A minibinder against the AGD14-like protein of Chrysochromulina tobinii

The binder covers a surface assembled from several helices, short strands and the loops between them, where exposed hydrophobic side chains lie among polar and charged ones. The target is a putative ADP-ribosylation factor GTPase-activating protein, AGD14-like, from Chrysochromulina tobinii, possibly just one domain of it.

Target sequence: MAQTKKMEEKWQRILKECQKKPENKSCFDCMGRGNQYVVLNFNTFVCTACSGIHREMQHKIKSVGMSTFTTDEIKAVDAGGNDKAQKMWMAKYDARDGAVPAEGEVEKLRAFLKRKYQEKRCGKHTGSGRFPKIAHRSKHFESA

Starting binder, a 64-residue helical protein: NEEKEEFLEDFETHMEDAKRNIRAKLGLPPNKKLTIDEIYKGLPGVPKEDFEEHLKRYERYKSQ

Every structure and outcome here is a model's prediction, and none is a laboratory measurement. Each trial changes the parent sequence, meaning the best design so far, and is compared with it. Changed residues are always the binder's.

Trial 1. The changes are H14->F, D17->F, V46->P and D50->S. In helix 1, H14 hydrogen-bonds to target S63 and rests on Q36 and M66, while D17 grazes Q36 and T48. Loop residue V46 lies against M66, which D50 in helix 3 skims. The variant is far less likely to bind, by the model. It has no reliable placement, so no one change can be blamed.

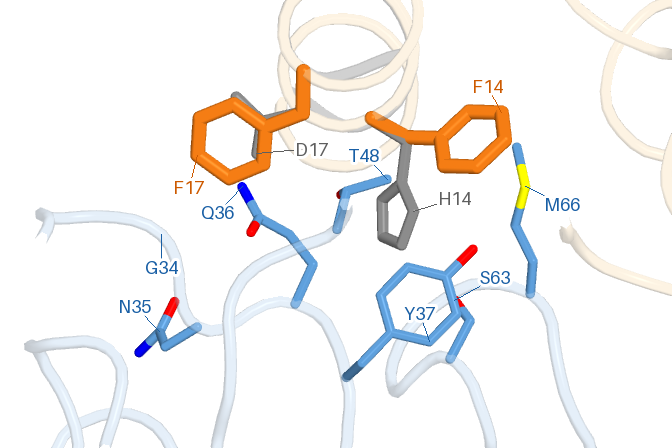
H14->F and D17->F, overlaid on the earlier pose near Q36, S63 and M66, with old side chains gray, new ones orange and target residues blue. Dashes in these pictures mark polar contacts in a single prediction; a bond that most other predictions lack is treated as absent in the text.

Trial 2. A24->M alters a helix 1 residue that brushes target V106, and L43->M a loop residue that brushes Y37 and M66. Predicted affinity is about the same, and the parent stays. M43 settles against M66, but binder P44 loses its hydrogen bond to Y37 and its contact with I61, perhaps cancelling any gain.

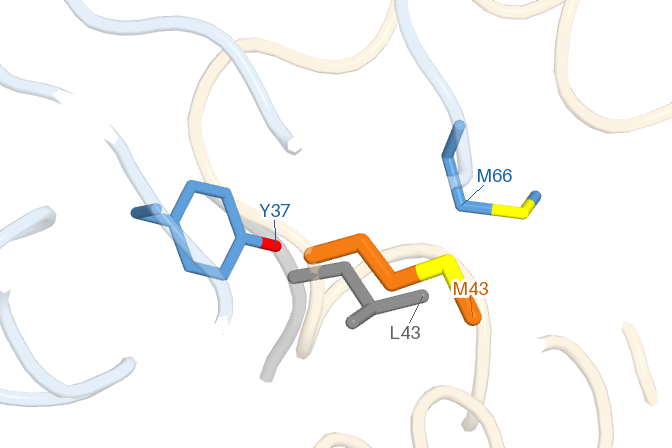
L43->M beside target Y37 and M66.

Trial 3. P44->I replaces the loop proline, which sits against target Y37, T48, S51, G52 and I61 and hydrogen-bonds to Y37 through its backbone. This is predicted to weaken binding. Isoleucine touches Y37, R55 and I61 but loses the rest, suggesting that the compact, rigid ring fits this hollow better.

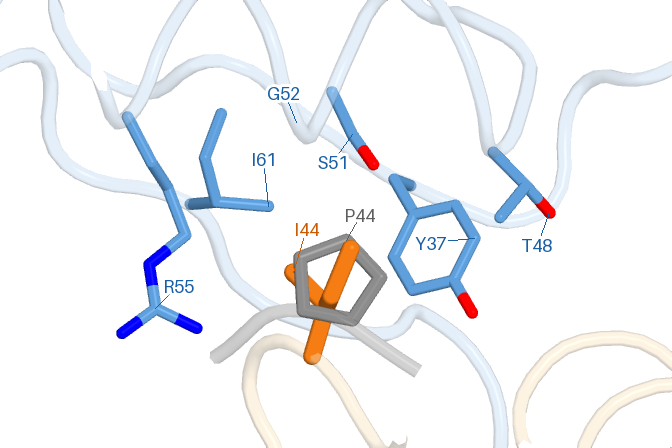
P44->I among target Y37, G52, R55 and I61.

Trial 4. P44->L and V46->Y change the loop where it meets target Y37 and M66, respectively. The result is a much poorer predicted binder. The model cannot dock it with confidence, possibly because the loop has no room for the extra bulk.

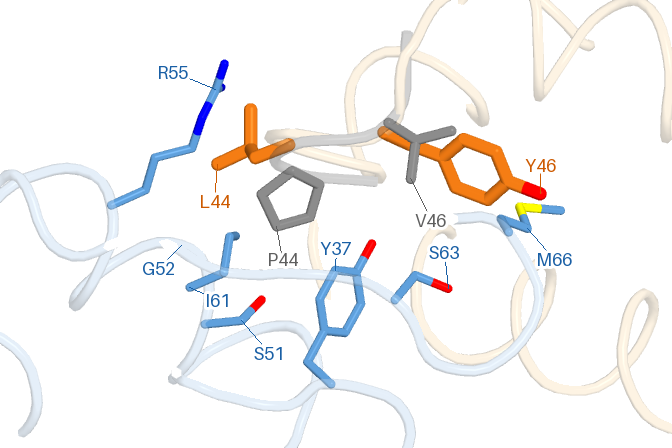
P44->L and V46->Y, overlaid on the earlier pose near target Y37, I61 and M66.

Trial 5. I22->Y changes a helix 1 residue with no lasting target contact. Predicted affinity is higher, and this becomes the parent sequence. The tyrosine also stays off the target, and binder P44 loses touch with I61, so the contacts do not explain the gain. An effect on the binder's own fold is possible.

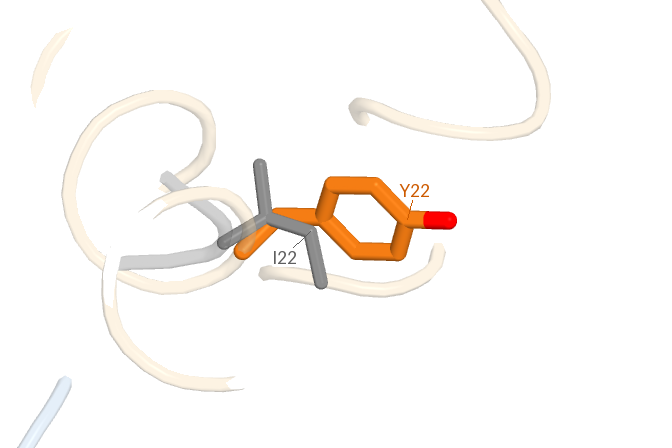
I22->Y, with no target residue close enough to draw.

Trial 6. G45->A adds a methyl group to the loop where it passes lightly over target R55, I61 and S67. Predicted affinity is far lower. Alanine meets Y37 and I61, but neighboring P44 loses both its hydrogen bond and its packing with Y37. The loop probably needs glycine's small size or backbone freedom.

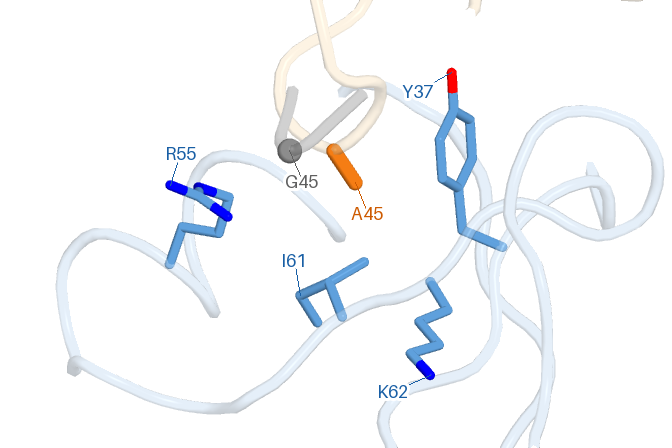
G45->A near target Y37, R55 and I61.

Trial 7. D10->Q, H14->F, N21->Y and P44->G come together. D10 forms a salt bridge with target K16, H14 hydrogen-bonds to Q36 and S63, N21 touches T48, and P44 lies against Y37, T48 and G52. Binding is predicted to weaken greatly. Y21 adds contact with A49, but the salt bridge, the histidine's hydrogen bonds and the proline's packing all disappear, and any of these losses could matter.

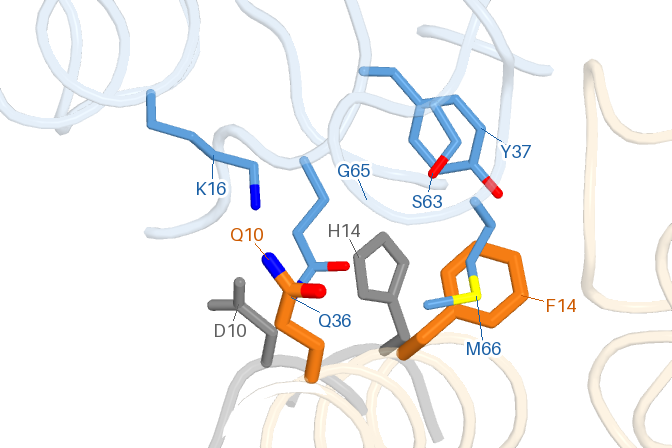
H14->F and D10->Q near target K16, Q36, S63 and M66.

Trial 8. The changes are F11->V, A24->V, G45->Y and D50->L. F11 rests on target M66, while the others make glancing contacts: A24 with G104 and V106, G45 with R55, I61 and S67, and D50 with M66. By the model, this design is much less likely to bind. No dependable complex emerges, and trial 6 makes the lost glycine a leading suspect.

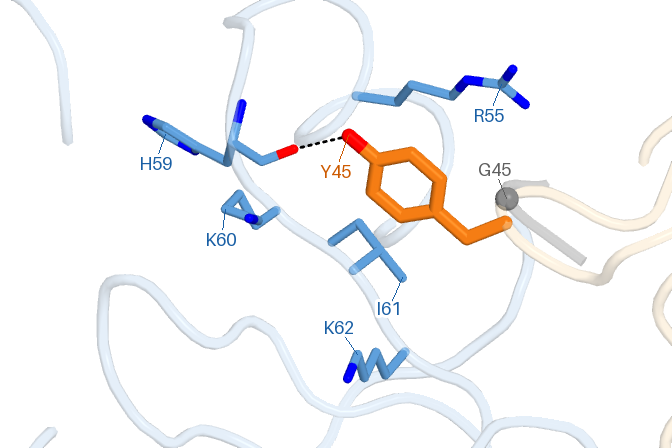
G45->Y near target R55, H59 and I61.

Trial 9. H14->M removes the histidine bonded to target Q36 and S63, and P44->K the proline against Y37. This is a far poorer predicted binder. Its position on the target is uncertain, though a long, charged lysine would seem a poor match for the proline's hollow.

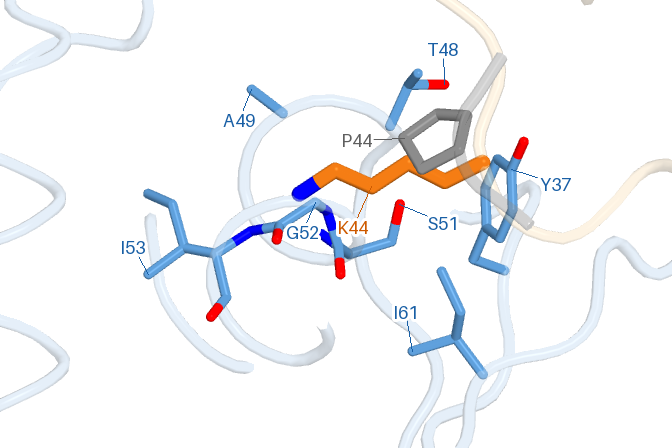
P44->K, overlaid on the earlier pose near target Y37, T48 and G52.

Trial 10. N21->L and P44->T replace two residues that touch target T48, the proline also meeting Y37 and G52. Predicted affinity is much lower. L21 reaches A49, and T44 keeps the backbone bond to Y37 and adds one to S51, but leaves T48 and G52. Binder H54 also loses its bond to the G65 backbone. The new contacts apparently cannot make up for the altered fit.

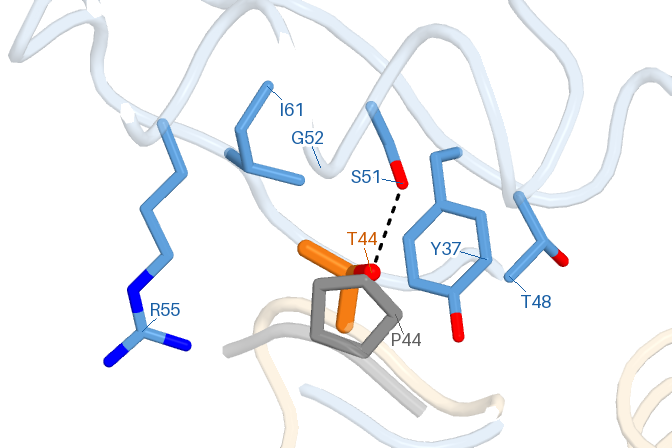
P44->T among target Y37, S51, R55 and I61.

Trial 11. H14->F, M15->F, D17->E and A24->F all fall in helix 1. H14 bonds to target Q36 and S63, M15 is off the interface, D17 skims Q36 and T48, and A24 skims G104 and V106. The design is less likely to bind, by the model. E17 bonds to T48 and F24 lies against E103 and G104, but F14 cannot make the histidine's hydrogen bonds. An oily ring may suit that polar spot badly, though it is never tested alone.

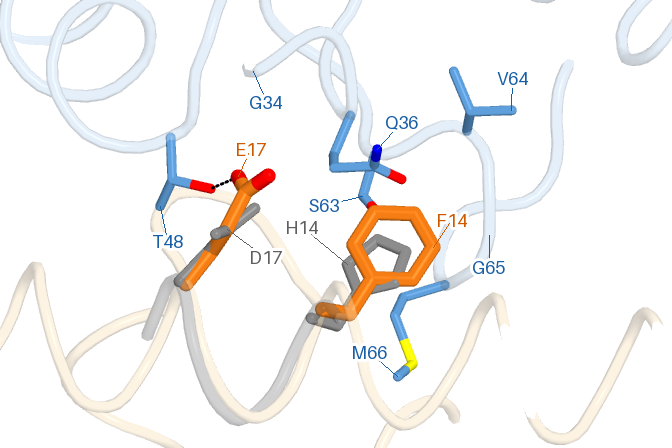
H14->F and D17->E near target Q36, T48, S63 and M66.

Trial 12. R20->K swaps positive side chains in helix 1, where the arginine just reaches target E103. Predicted affinity is essentially unchanged, and the parent is kept. Lysine makes no lasting contact, so that light touch probably contributes little.

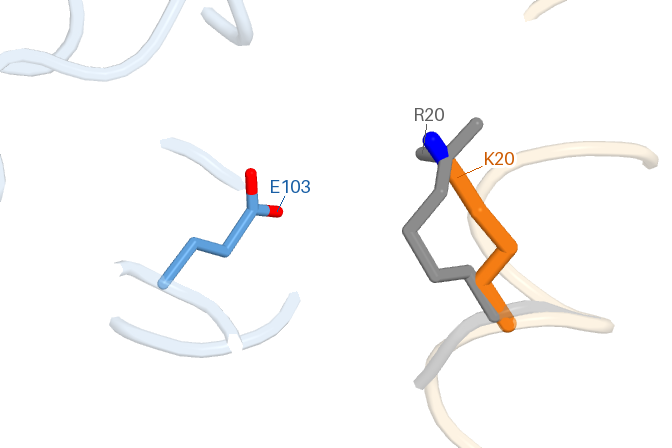
R20->K near target E103.

Trial 13. N21->Y and K25->L change helix 1 residues that touch target T48 and, faintly, V106. The pair is predicted to strengthen binding and joins the parent sequence. Y21 spreads across T48, A49 and V106, while L25 only brushes V106 and R110. The gain comes even though binder P44 loses its bond to Y37. Covering this fairly nonpolar patch is a plausible cause, but neither change is isolated, and Y21 did not rescue trial 7.

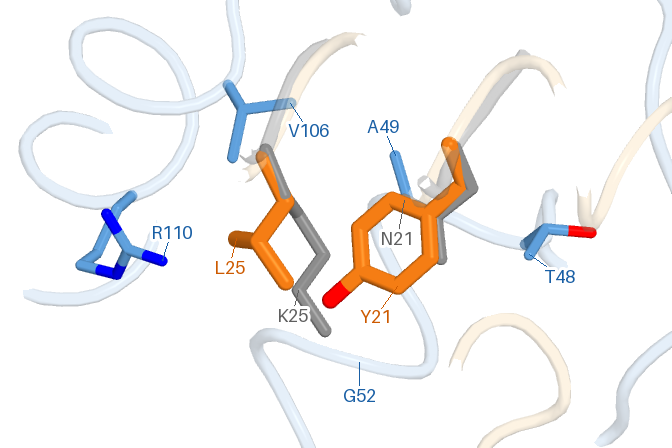
N21->Y and K25->L near target T48, A49, V106 and R110.

Trial 14. T13->E changes a helix 1 residue resting on target Q36, and K41->Q a helix 2 residue away from the target. The variant is a poorer predicted binder. E13 still meets Q36 and Q41 remains clear, so the contacts offer no explanation.

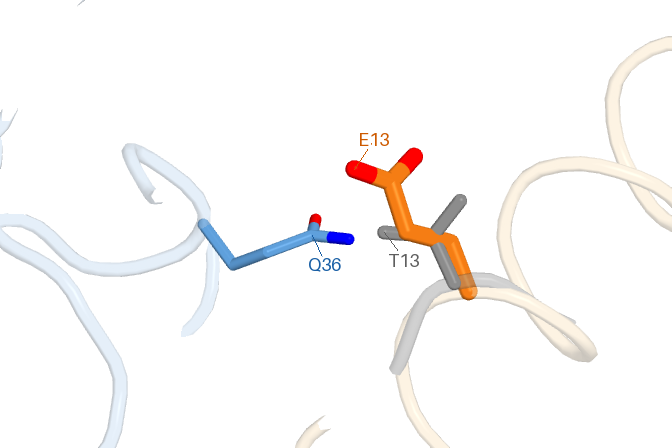
T13->E beside target Q36.

Trial 15. The changes are L8->M, H14->D, D17->G and D50->E. L8 is off the interface, and H14 bonds to target S63 and touches Q36 and M66. D17 bonds to Q36 but sits near the like-charged E103, and D50 grazes M66, S67 and T68. The model finds this design more likely to bind, and all four changes enter the parent sequence. D14 keeps only M66, G17 and E50 make light contacts, and M8 makes none. Binder E6 and R20 gain salt bridges to R13 and E103, and Y21 reaches G52. Relief of charge repulsion may help, as may smaller side chains letting helix 1 settle, but the credit cannot be divided.

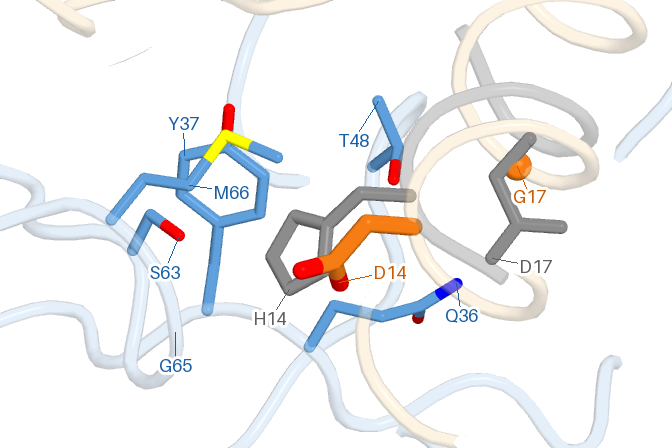
H14->D and D17->G near target Q36, T48, S63 and M66.

Trial 16. R20->E reverses the charge of the residue now paired with target E103. Predicted affinity stays about level, and the parent stands. Two negative groups now lie close together, so this pairing seems to carry little weight.

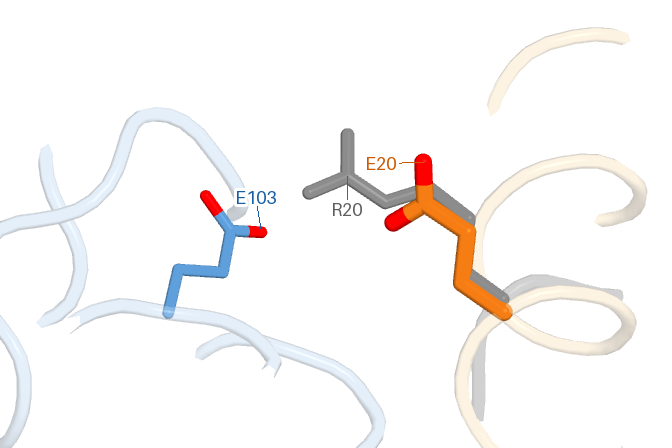
R20->E near target E103.

Trial 17. P44->M and V46->W replace the loop residues lying against target Y37 and G52, and against M66. They are predicted to weaken binding sharply. The model finds no convincing arrangement, which again suggests a crowded loop.

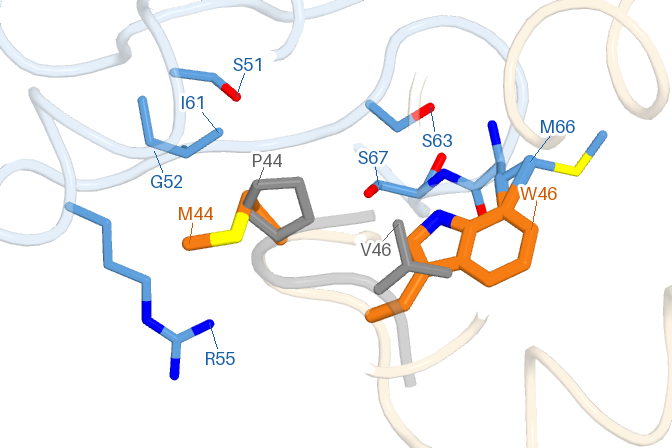
P44->M and V46->W near target G52, I61 and M66.

Trial 18. D10->L and R20->K change the residues that form salt bridges with target K16 and E103. Predicted affinity is far lower. K20 keeps its bridge, whereas L10 merely leans on K16, and binder Y21 slips off G52. Since position 20 tolerated changes in trials 12 and 16, the lost aspartate is the likelier cause.

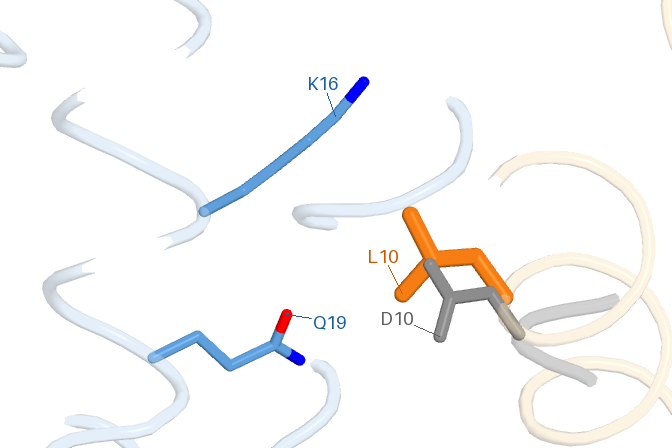
D10->L near target K16 and Q19.

Trial 19. L43->I reshapes a loop side chain that now rests on target M66. The variant is about as likely to bind, by the model, and is not adopted. I43 keeps that contact. Binder F11 and F51 lose M66 while P44 gains I61, possibly an even trade.

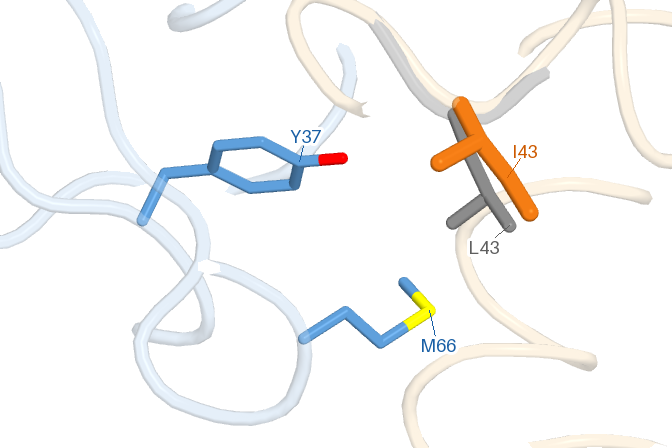
L43->I beside target Y37 and M66.

The best design is that of trial 15, a far better predicted binder than the start, with a confidently modelled interface. It carries L8->M, H14->D, D17->G, N21->Y, I22->Y, K25->L and D50->E.

Final sequence: NEEKEEFMEDFETDMEGAKRYYRALLGLPPNKKLTIDEIYKGLPGVPKEEFEEHLKRYERYKSQ

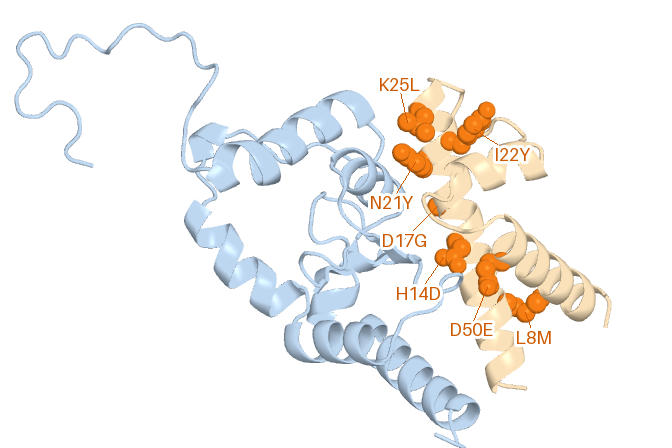
The final complex, with the target pale blue, the binder pale orange and side chains that differ from the start as orange spheres.

The predictions favor, above all, a binder loop with P44 against target Y37 and G52, followed by G45. Every variant replacing either is a poorer predicted binder, and each has a single change to support this. Target M66 is surrounded by binder F11, L43, V46, F51 and H54, mostly hydrophobic side chains. Position 43 accepts methionine or isoleucine, while proline or large aromatics at 46 appear only in designs with much lower predicted affinity, always alongside other changes.

Along helix 1, the predictions favor an acid at 10 facing target K16, with E6 near R13 and K20. They also favor tyrosine at 21 over target T48, A49 and G52, together with L25, and tyrosine at 22 for reasons the interface does not show. Small residues at 14 and 17 do well as part of a group of changes, and position 20 tolerates either charge. Avoid bulk in the loop, loss of the acid at 10 and, less certainly, large hydrophobic residues at 14.